Side-chain changes in a minibinder against an EthD domain-containing protein

The target is an EthD domain-containing protein from Monosporascus.

Target sequence: MPATLVLAYPRGSNLDLTYYIDKHLPIALPALTRAGLVSWRVSKAAPGRDGQPASHEVFVFFEFEGVEQIARIAAPENAKANKDASEDLPNYSRLPPISWVVEETASAKLWTDVADCPRTGKEGRGRG

Starting binder sequence: NISSSEFIRRFAEIAAQFMKNGNLEAAIEILEELLKNDLTKEQRKEVEDMLKMAEEMLKKQKQ

The predicted pose of the binder on its target:
Amino acid sequence: MPATLVLAYPRGSNLDLTYYIDKHLPIALPALTRAGLVSWRVSKAAPGRDGQPASHEVFVFFEFEGVEQIARIAAPENAKANKDASEDLPNYSRLPPISWVVEETASAKLWTDVADCPRTGKEGRGRG
Amino acid sequence: NISSSEFIRRFAEIAAQFMKNGNLEAAIEILEELLKNDLTKEQRKEVEDMLKMAEEMLKKQKQ
């Protein structure tokens, strides 16, 4: 079951995105890659509809094939990389992130062109 | 604290989340990986206590 390690940096972190992508990720990715990282995304939170800042300003999503791979991040072969990544935190954020692991239990892809649109899929286009 | 222990704390927190959500097998797997690391006496005690609790919870959950 695909699993995502989610990091969320709280409001007030003042996260340096350029440093994070250019300097921090190269420190952190080796441990993640050895554990089986599939892909990653970094996203900025949009302001709320009331104009107030979101409670967390930056989200990072690390995708894995399962929770077993996420557990391997903590393996002792990764200890130096994990320590180096932890020690790098003050260089890009004022506050530590909070973390979750979420497992994908359901998903769907919507149509990608007119031929796949459910309203036109009588010729088997909407069912796969 | 922020420099040398943060990954241990992060993964201990993730294991605690799995325990709260009832995914005890995932919690145990993470805690067992943490114990293979070079932990301080305090860190080892905390992780061992969590592992013992997760294992007891798993026994009570038995099918």

All structures and outcomes described here come from computation, and no affinity has been measured.

The first mutant combines Phe7Met, Asn37Tyr and Lys59Ala. In the starting binder, which serves as the template, Phe7 in helix 1 rests on target Asn82 and makes a backbone hydrogen bond to target Ser86. Loop residue Asn37 hydrogen-bonds to the backbone of target Ala74, and Lys59 in helix 3 has no stable contact. The mutations are predicted to make the binder bind worse. No reliable pose emerges, so the cause cannot be located, and the template is kept.

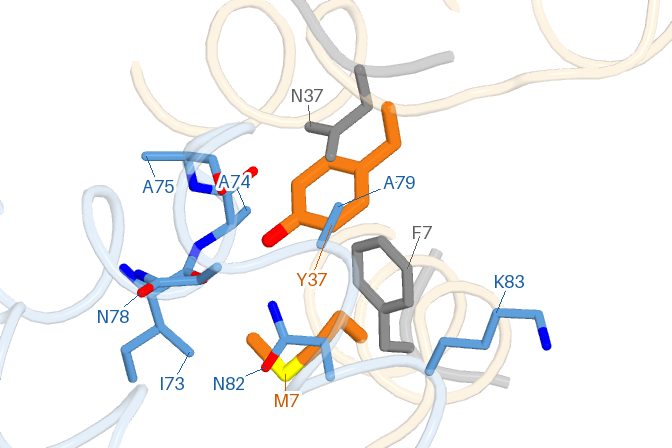
Phe7Met and Asn37Tyr overlaid on the template pose near target Ala74, Ala79 and Asn82, with old side chains gray, new ones orange and target residues blue. In every panel, a dashed line is a polar contact in that particular model; a bond that most other predictions lack is treated as absent in the text.

Phe7Met is next paired with Asn21Met, at a helix 1 position that makes no consistent contact. The predicted result is poorer binding, again without a dependable pose. Both mutants share Phe7Met, suggesting that the starting interface relies on the ring, although neither tests it alone.

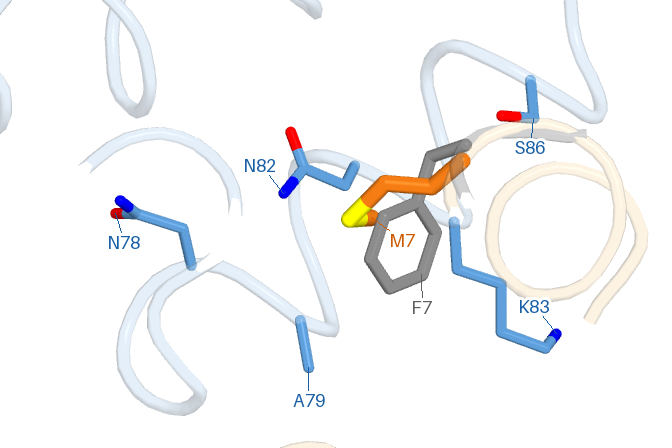
Phe7Met overlaid on the template pose beside target Asn82, Lys83 and Ser86.

Glu29Val and Glu33Thr alter helix 2, where Glu29 lies against target Glu68 and Ala71, and Glu33 against target Ala74. The computed outcome is a large improvement, and this mutant becomes the template. Val29 touches target Glu68, Thr33 covers target Ala74 and Ala75, and binder Leu34 draws away from Ala74. Short, uncharged side chains probably suit this alanine-rich helix better than carboxylates, one of which lay beside an acidic residue.

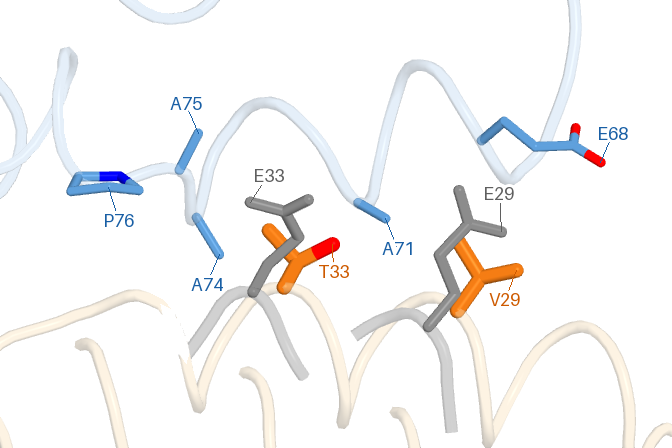
Glu29Val and Glu33Thr with target Glu68, Ala71, Ala74 and Ala75.

Another mutant carries Phe7Leu, Phe18Asp and Leu34Met. In the template, Phe7 contacts target Ala74 and Asn82, Phe18 in helix 1 sits on target Val67 and Val101, and Leu34 only grazes target Ala74. In the predictions this mutant performs far worse than the template and finds no convincing pose. Placing a charge between two valines is a plausible cause, but the other mutations may contribute.

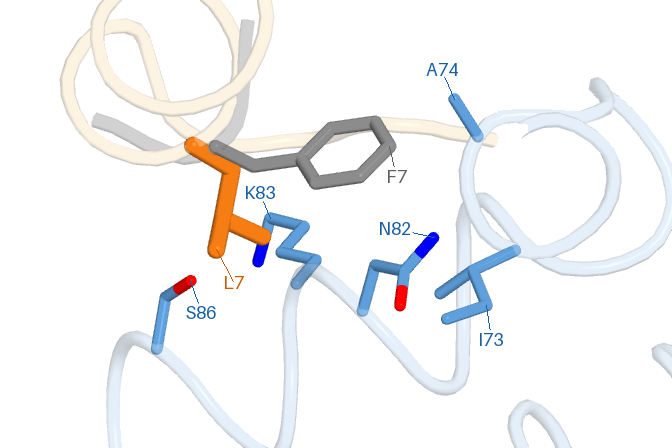
Phe7Leu overlaid on the template pose near target Ile73, Ala74 and Asn82.

Ser3Gly and Glu6Arg fall at the start of helix 1, where neither original residue holds a steady contact. Binding is expected to be stronger than the template's, and both are carried forward. Gly3 makes a backbone hydrogen bond to target Ser86, while Arg6 brushes target Ser86 and Leu89. Glycine may allow a closer approach, and arginine may be better suited to the vicinity of target Glu87.

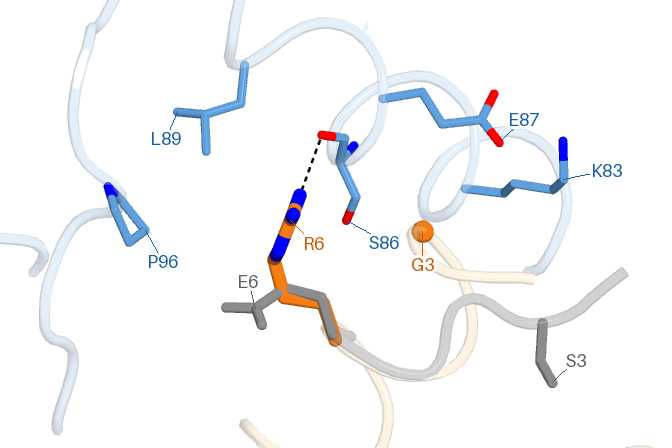
Ser3Gly and Glu6Arg near target Ser86, Glu87 and Leu89.

Ile14Met and Thr33Asn replace a helix 1 residue resting on target Val101 and the threonine covering target Ala74 and Ala75. Predicted affinity comes out far behind the template's. Asn33 keeps the same partners, but Met14 shifts to target Ile70, binder Phe11 loses Ile70, and binder Arg10 leaves target Ser99. The longer methionine may disturb the central packing, or the polar amide may sit poorly on the alanines.

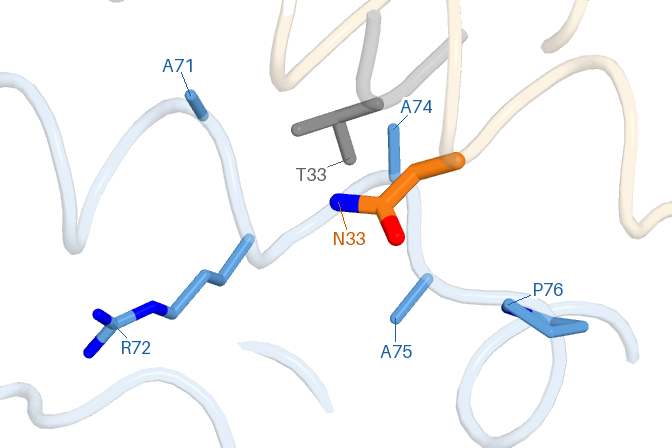
Thr33Asn beside target Ala71, Ala74 and Ala75.

Met57Gly removes a helix 3 side chain with no lasting target contact. The mutation makes no appreciable difference to modelled binding and is not retained. Gly57 likewise stays clear of the target, consistent with this helix lying outside the interface.

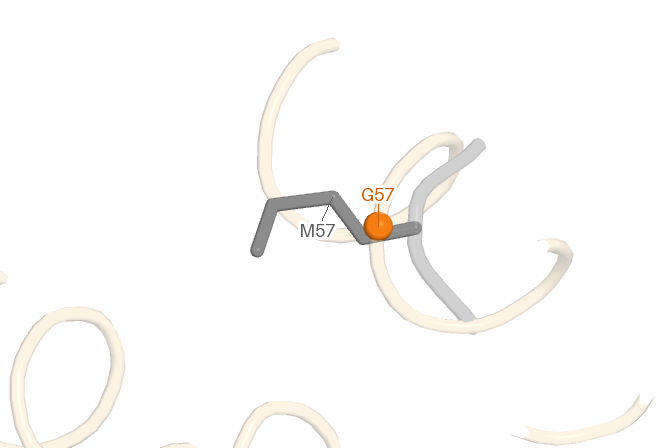
Met57Gly, with no target residue close enough to be drawn.

Arg10Phe, Thr33Ala and Asn37Tyr are then made together. Arg10 lies on target Ser99, Thr33 on target Ala74 and Ala75, and Asn37 bonds to the target Ala74 backbone while touching target Pro76. The prediction is greatly improved binding, and all three enter the template. Phe10 reaches Leu5 and Leu7 on a target strand, and Ala33 fits against Ala74. Tyr37 hydrogen-bonds to the backbones of Ala74 and Ala75 and contacts Pro76 and Ala79 of the target. Binder Gln17 also gains a bond to the target Val101 backbone. The rings probably bury more nonpolar surface, though the gain belongs to the group. Asn37Tyr was also in the first mutant, so that decline was a poor guide to its value here.

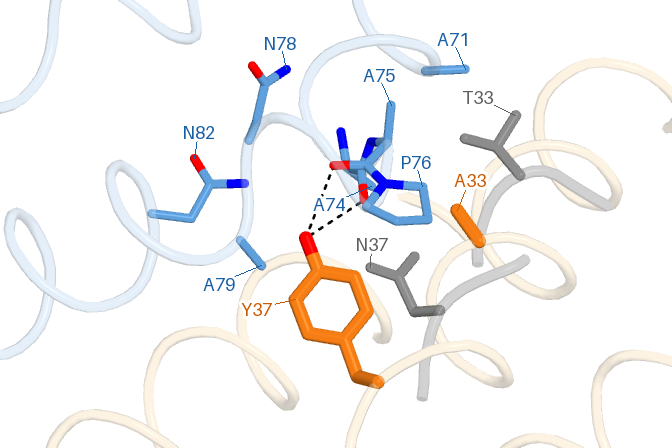
Thr33Ala and Asn37Tyr with target Ala74, Ala75, Pro76 and Ala79.

Asn23Glu changes a loop residue that touches target Val67 and hydrogen-bonds to target Glu103. The computed outcome is essentially no change, so Asn23 stays. Glu23 keeps the Val67 contact but trades the hydrogen bond for a nearby like charge. Solvent exposure at this edge may soften the cost.

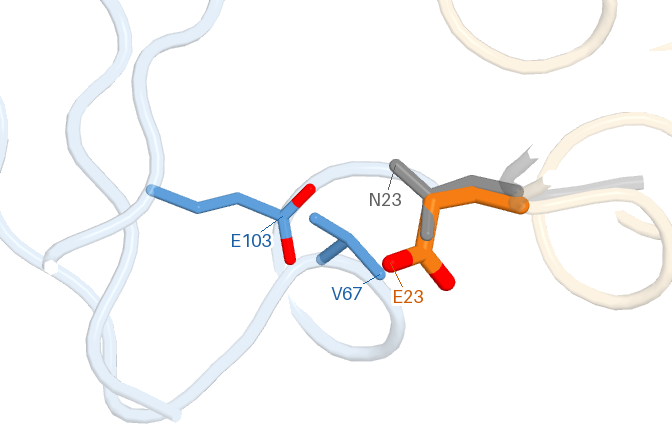
Asn23Glu beside target Val67 and Glu103.

Val29Phe enlarges a helix 2 side chain that now rests on target Ala71. The modelled mutant performs on par with the template, which is kept. Phe29 extends to target Arg72 and Ala75, so the position has room for a ring, but the added contact evidently brings little benefit.

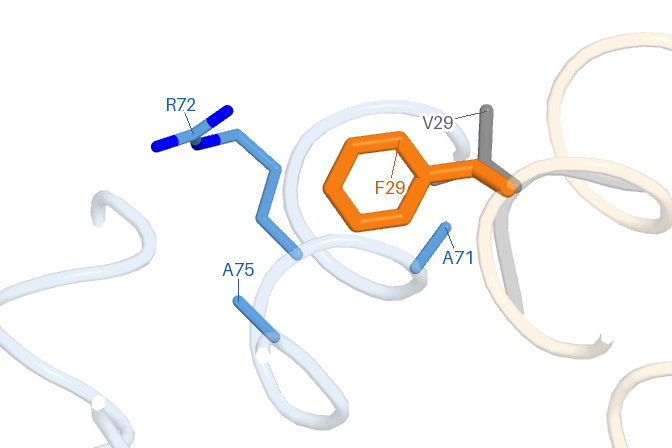
Val29Phe against target Ala71, Arg72 and Ala75.

Tyr37His replaces the ring that bonds to the backbones of target Ala74 and Ala75 and lies on target Pro76 and Ala79. Binding is expected to be weaker than the template's. His37 keeps only the Ala79 contact, probably because the shorter side chain cannot combine packing and hydrogen bonding as tyrosine does. Tyr37 remains.

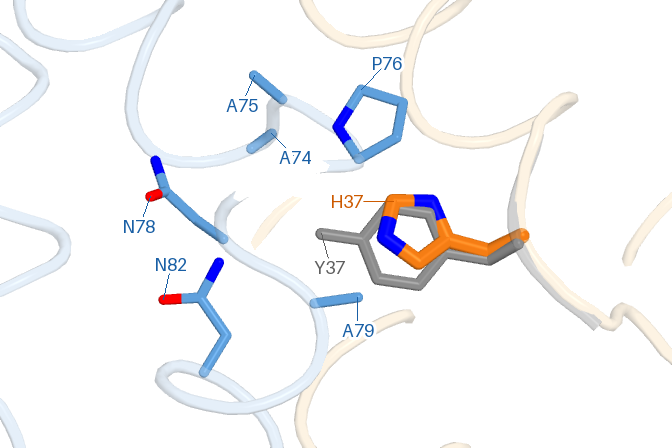
Tyr37His near target Ala74, Ala75, Pro76 and Ala79.

Phe7Met is now made alone, in a template where Phe7 contacts only target Asn82. Its predicted affinity comes out ahead, and it is adopted. Met7 lies along target Asn82 and Lys83 and makes a backbone hydrogen bond to target Ser86. Binder Arg6 gains a bond to the Ser86 backbone, while binder Tyr37 bonds to Asn82 and releases target Ala75 and Pro76. A flexible chain may fit better now that other residues anchor the binder. The earlier declines with Phe7Met could reflect either the different template or the accompanying mutations.

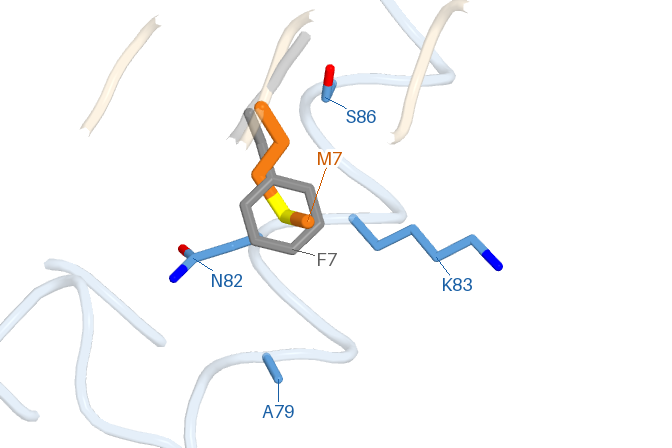
Phe7Met with target Asn82, Lys83 and Ser86.

Gln17Asp and Tyr37Phe alter two hydrogen-bonding residues. Gln17 in helix 1 bonds to the backbones of target Ser99 and Val101 and rests on target Trp100, while Tyr37 bonds to target Ala74 and Asn82. The pair is predicted to make binding worse and is discarded. Asp17 scarcely reaches the strand, and Phe37 retains only a contact with target Ala79. Aspartate is shorter and lacks the amide donor, and phenylalanine lacks the hydroxyl, so either could explain the decline.

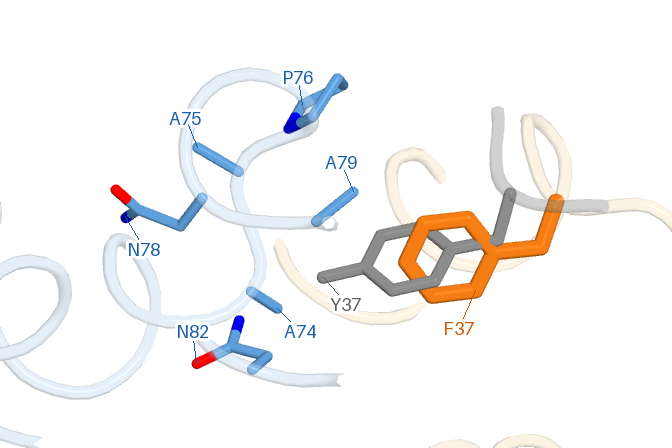
Tyr37Phe near target Ala74, Ala79 and Asn82.

Phe10Leu changes the helix 1 residue seated on target Leu5 and Leu7. The modelled result is poorer binding, and Phe10 is kept. Leu10 loses both leucines and merely skims target Ser99. Hydrophobicity alone thus seems insufficient without the reach and breadth of the ring.

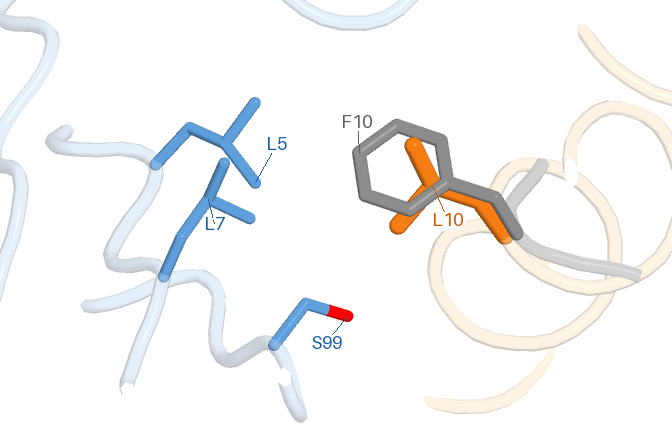
Phe10Leu beside target Leu5, Leu7 and Ser99.

Lys20Asn, Asn21Met and Asn23Glu cluster around the end of helix 1. Lys20 has no regular partner, Asn21 lightly touches target Val101, and Asn23 contacts target Val67 and Glu103. Computed binding is about unchanged, and the template stands. Asn20 stays free, Met21 lies on Val101 and Glu103, and Glu23 again approaches a like charge. Since Asn23Glu was neutral alone, the methionine packing probably adds little.

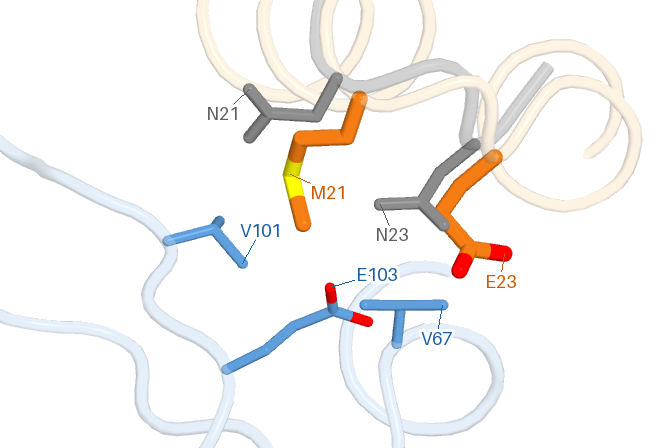
Asn21Met and Asn23Glu with target Val67, Val101 and Glu103.

Asn1Ser is combined with Asn21Met, replacing residues that only graze the target, Asn1 at Lys83 and Glu87 and Asn21 at Val101. The mutant is predicted to perform about as well as the template and is not adopted. Ser1 makes no stable contact, and Met21 again covers Val101 and Glu103. Binder Asn23 and Ala26 lose target Val67, which may offset any gain.

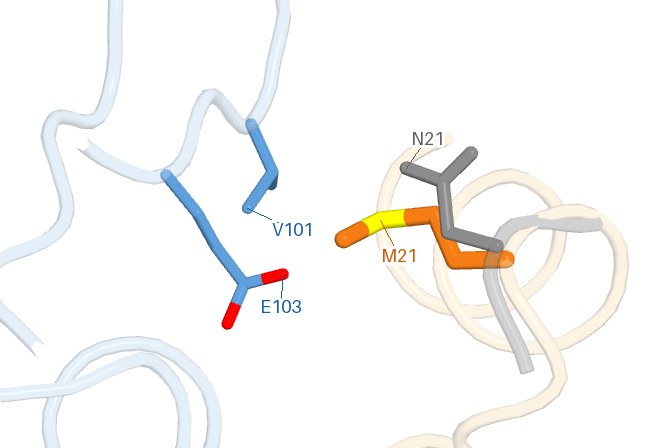
Asn21Met beside target Val101 and Glu103.

Asn1Ser also appears with Asn23Glu and Glu25Lys. Asn1 skims target Lys83 and Glu87, Asn23 bonds to target Glu103, and Glu25 in helix 2 has no steady partner. Expected binding is level with the template's. Ser1 brushes Glu87, Glu23 lies against target Val67 and Glu103, and Lys25 finds no partner, suggesting that these peripheral positions matter little.

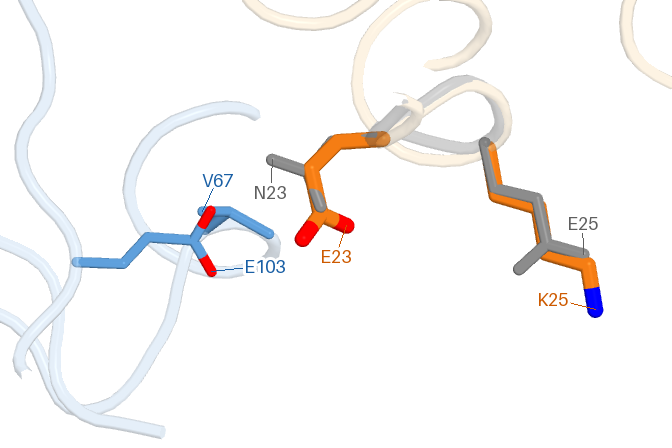
Asn23Glu and Glu25Lys near target Val67 and Glu103.

The best design overall is the template obtained with the single Phe7Met mutation. It has a confidently modelled interface and is predicted to bind far better than the starting binder, from which it differs by Ser3Gly, Glu6Arg, Phe7Met, Arg10Phe, Glu29Val, Glu33Ala and Asn37Tyr.

Final binder sequence: NIGSSRMIRFFAEIAAQFMKNGNLEAAIVILEALLKYDLTKEQRKEVEDMLKMAEEMLKKQKQ

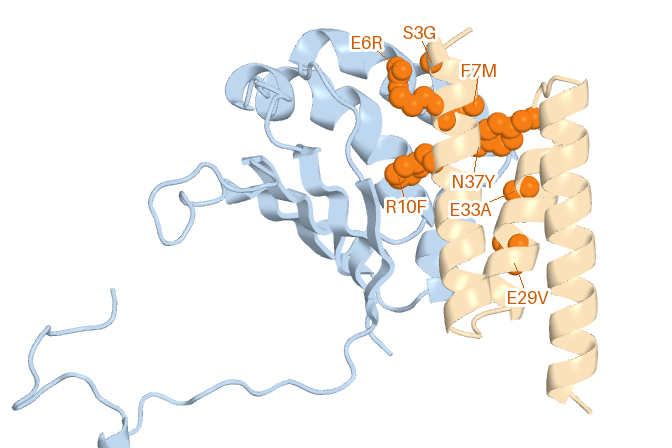
The final complex, with the target pale blue, the binder pale orange and side chains that differ from the start as orange spheres.

Against this target, the predictions favor a nonpolar face on binder helix 1. Phe10 covers target Leu5 and Leu7, supported by Ile14, while Phe11 meets target Ile73 and Ala74, and Phe18 spans target Val67, Ile70 and Val101. On binder helix 2, they favor uncharged residues facing the target's alanines, with valine or phenylalanine at 29 and a small side chain at 33. The favored hydrogen bonds run from binder Tyr37 to target Ala74 and Asn82, and from binder Gln17 to the target's strand backbone. Gly3, Arg6 and Met7 engage target Ser86, although methionine helps only as tested in the improved template.

The predictions argue against leucine at binder position 10 and histidine at 37. On evidence from combined mutations only, they also disfavor aspartate at 17 or 18, leucine at 7, methionine at 14 or 34, asparagine at 33 and phenylalanine at 37. The changes tried at positions 1, 20, 21, 23, 25 and 57 offer no predicted gain.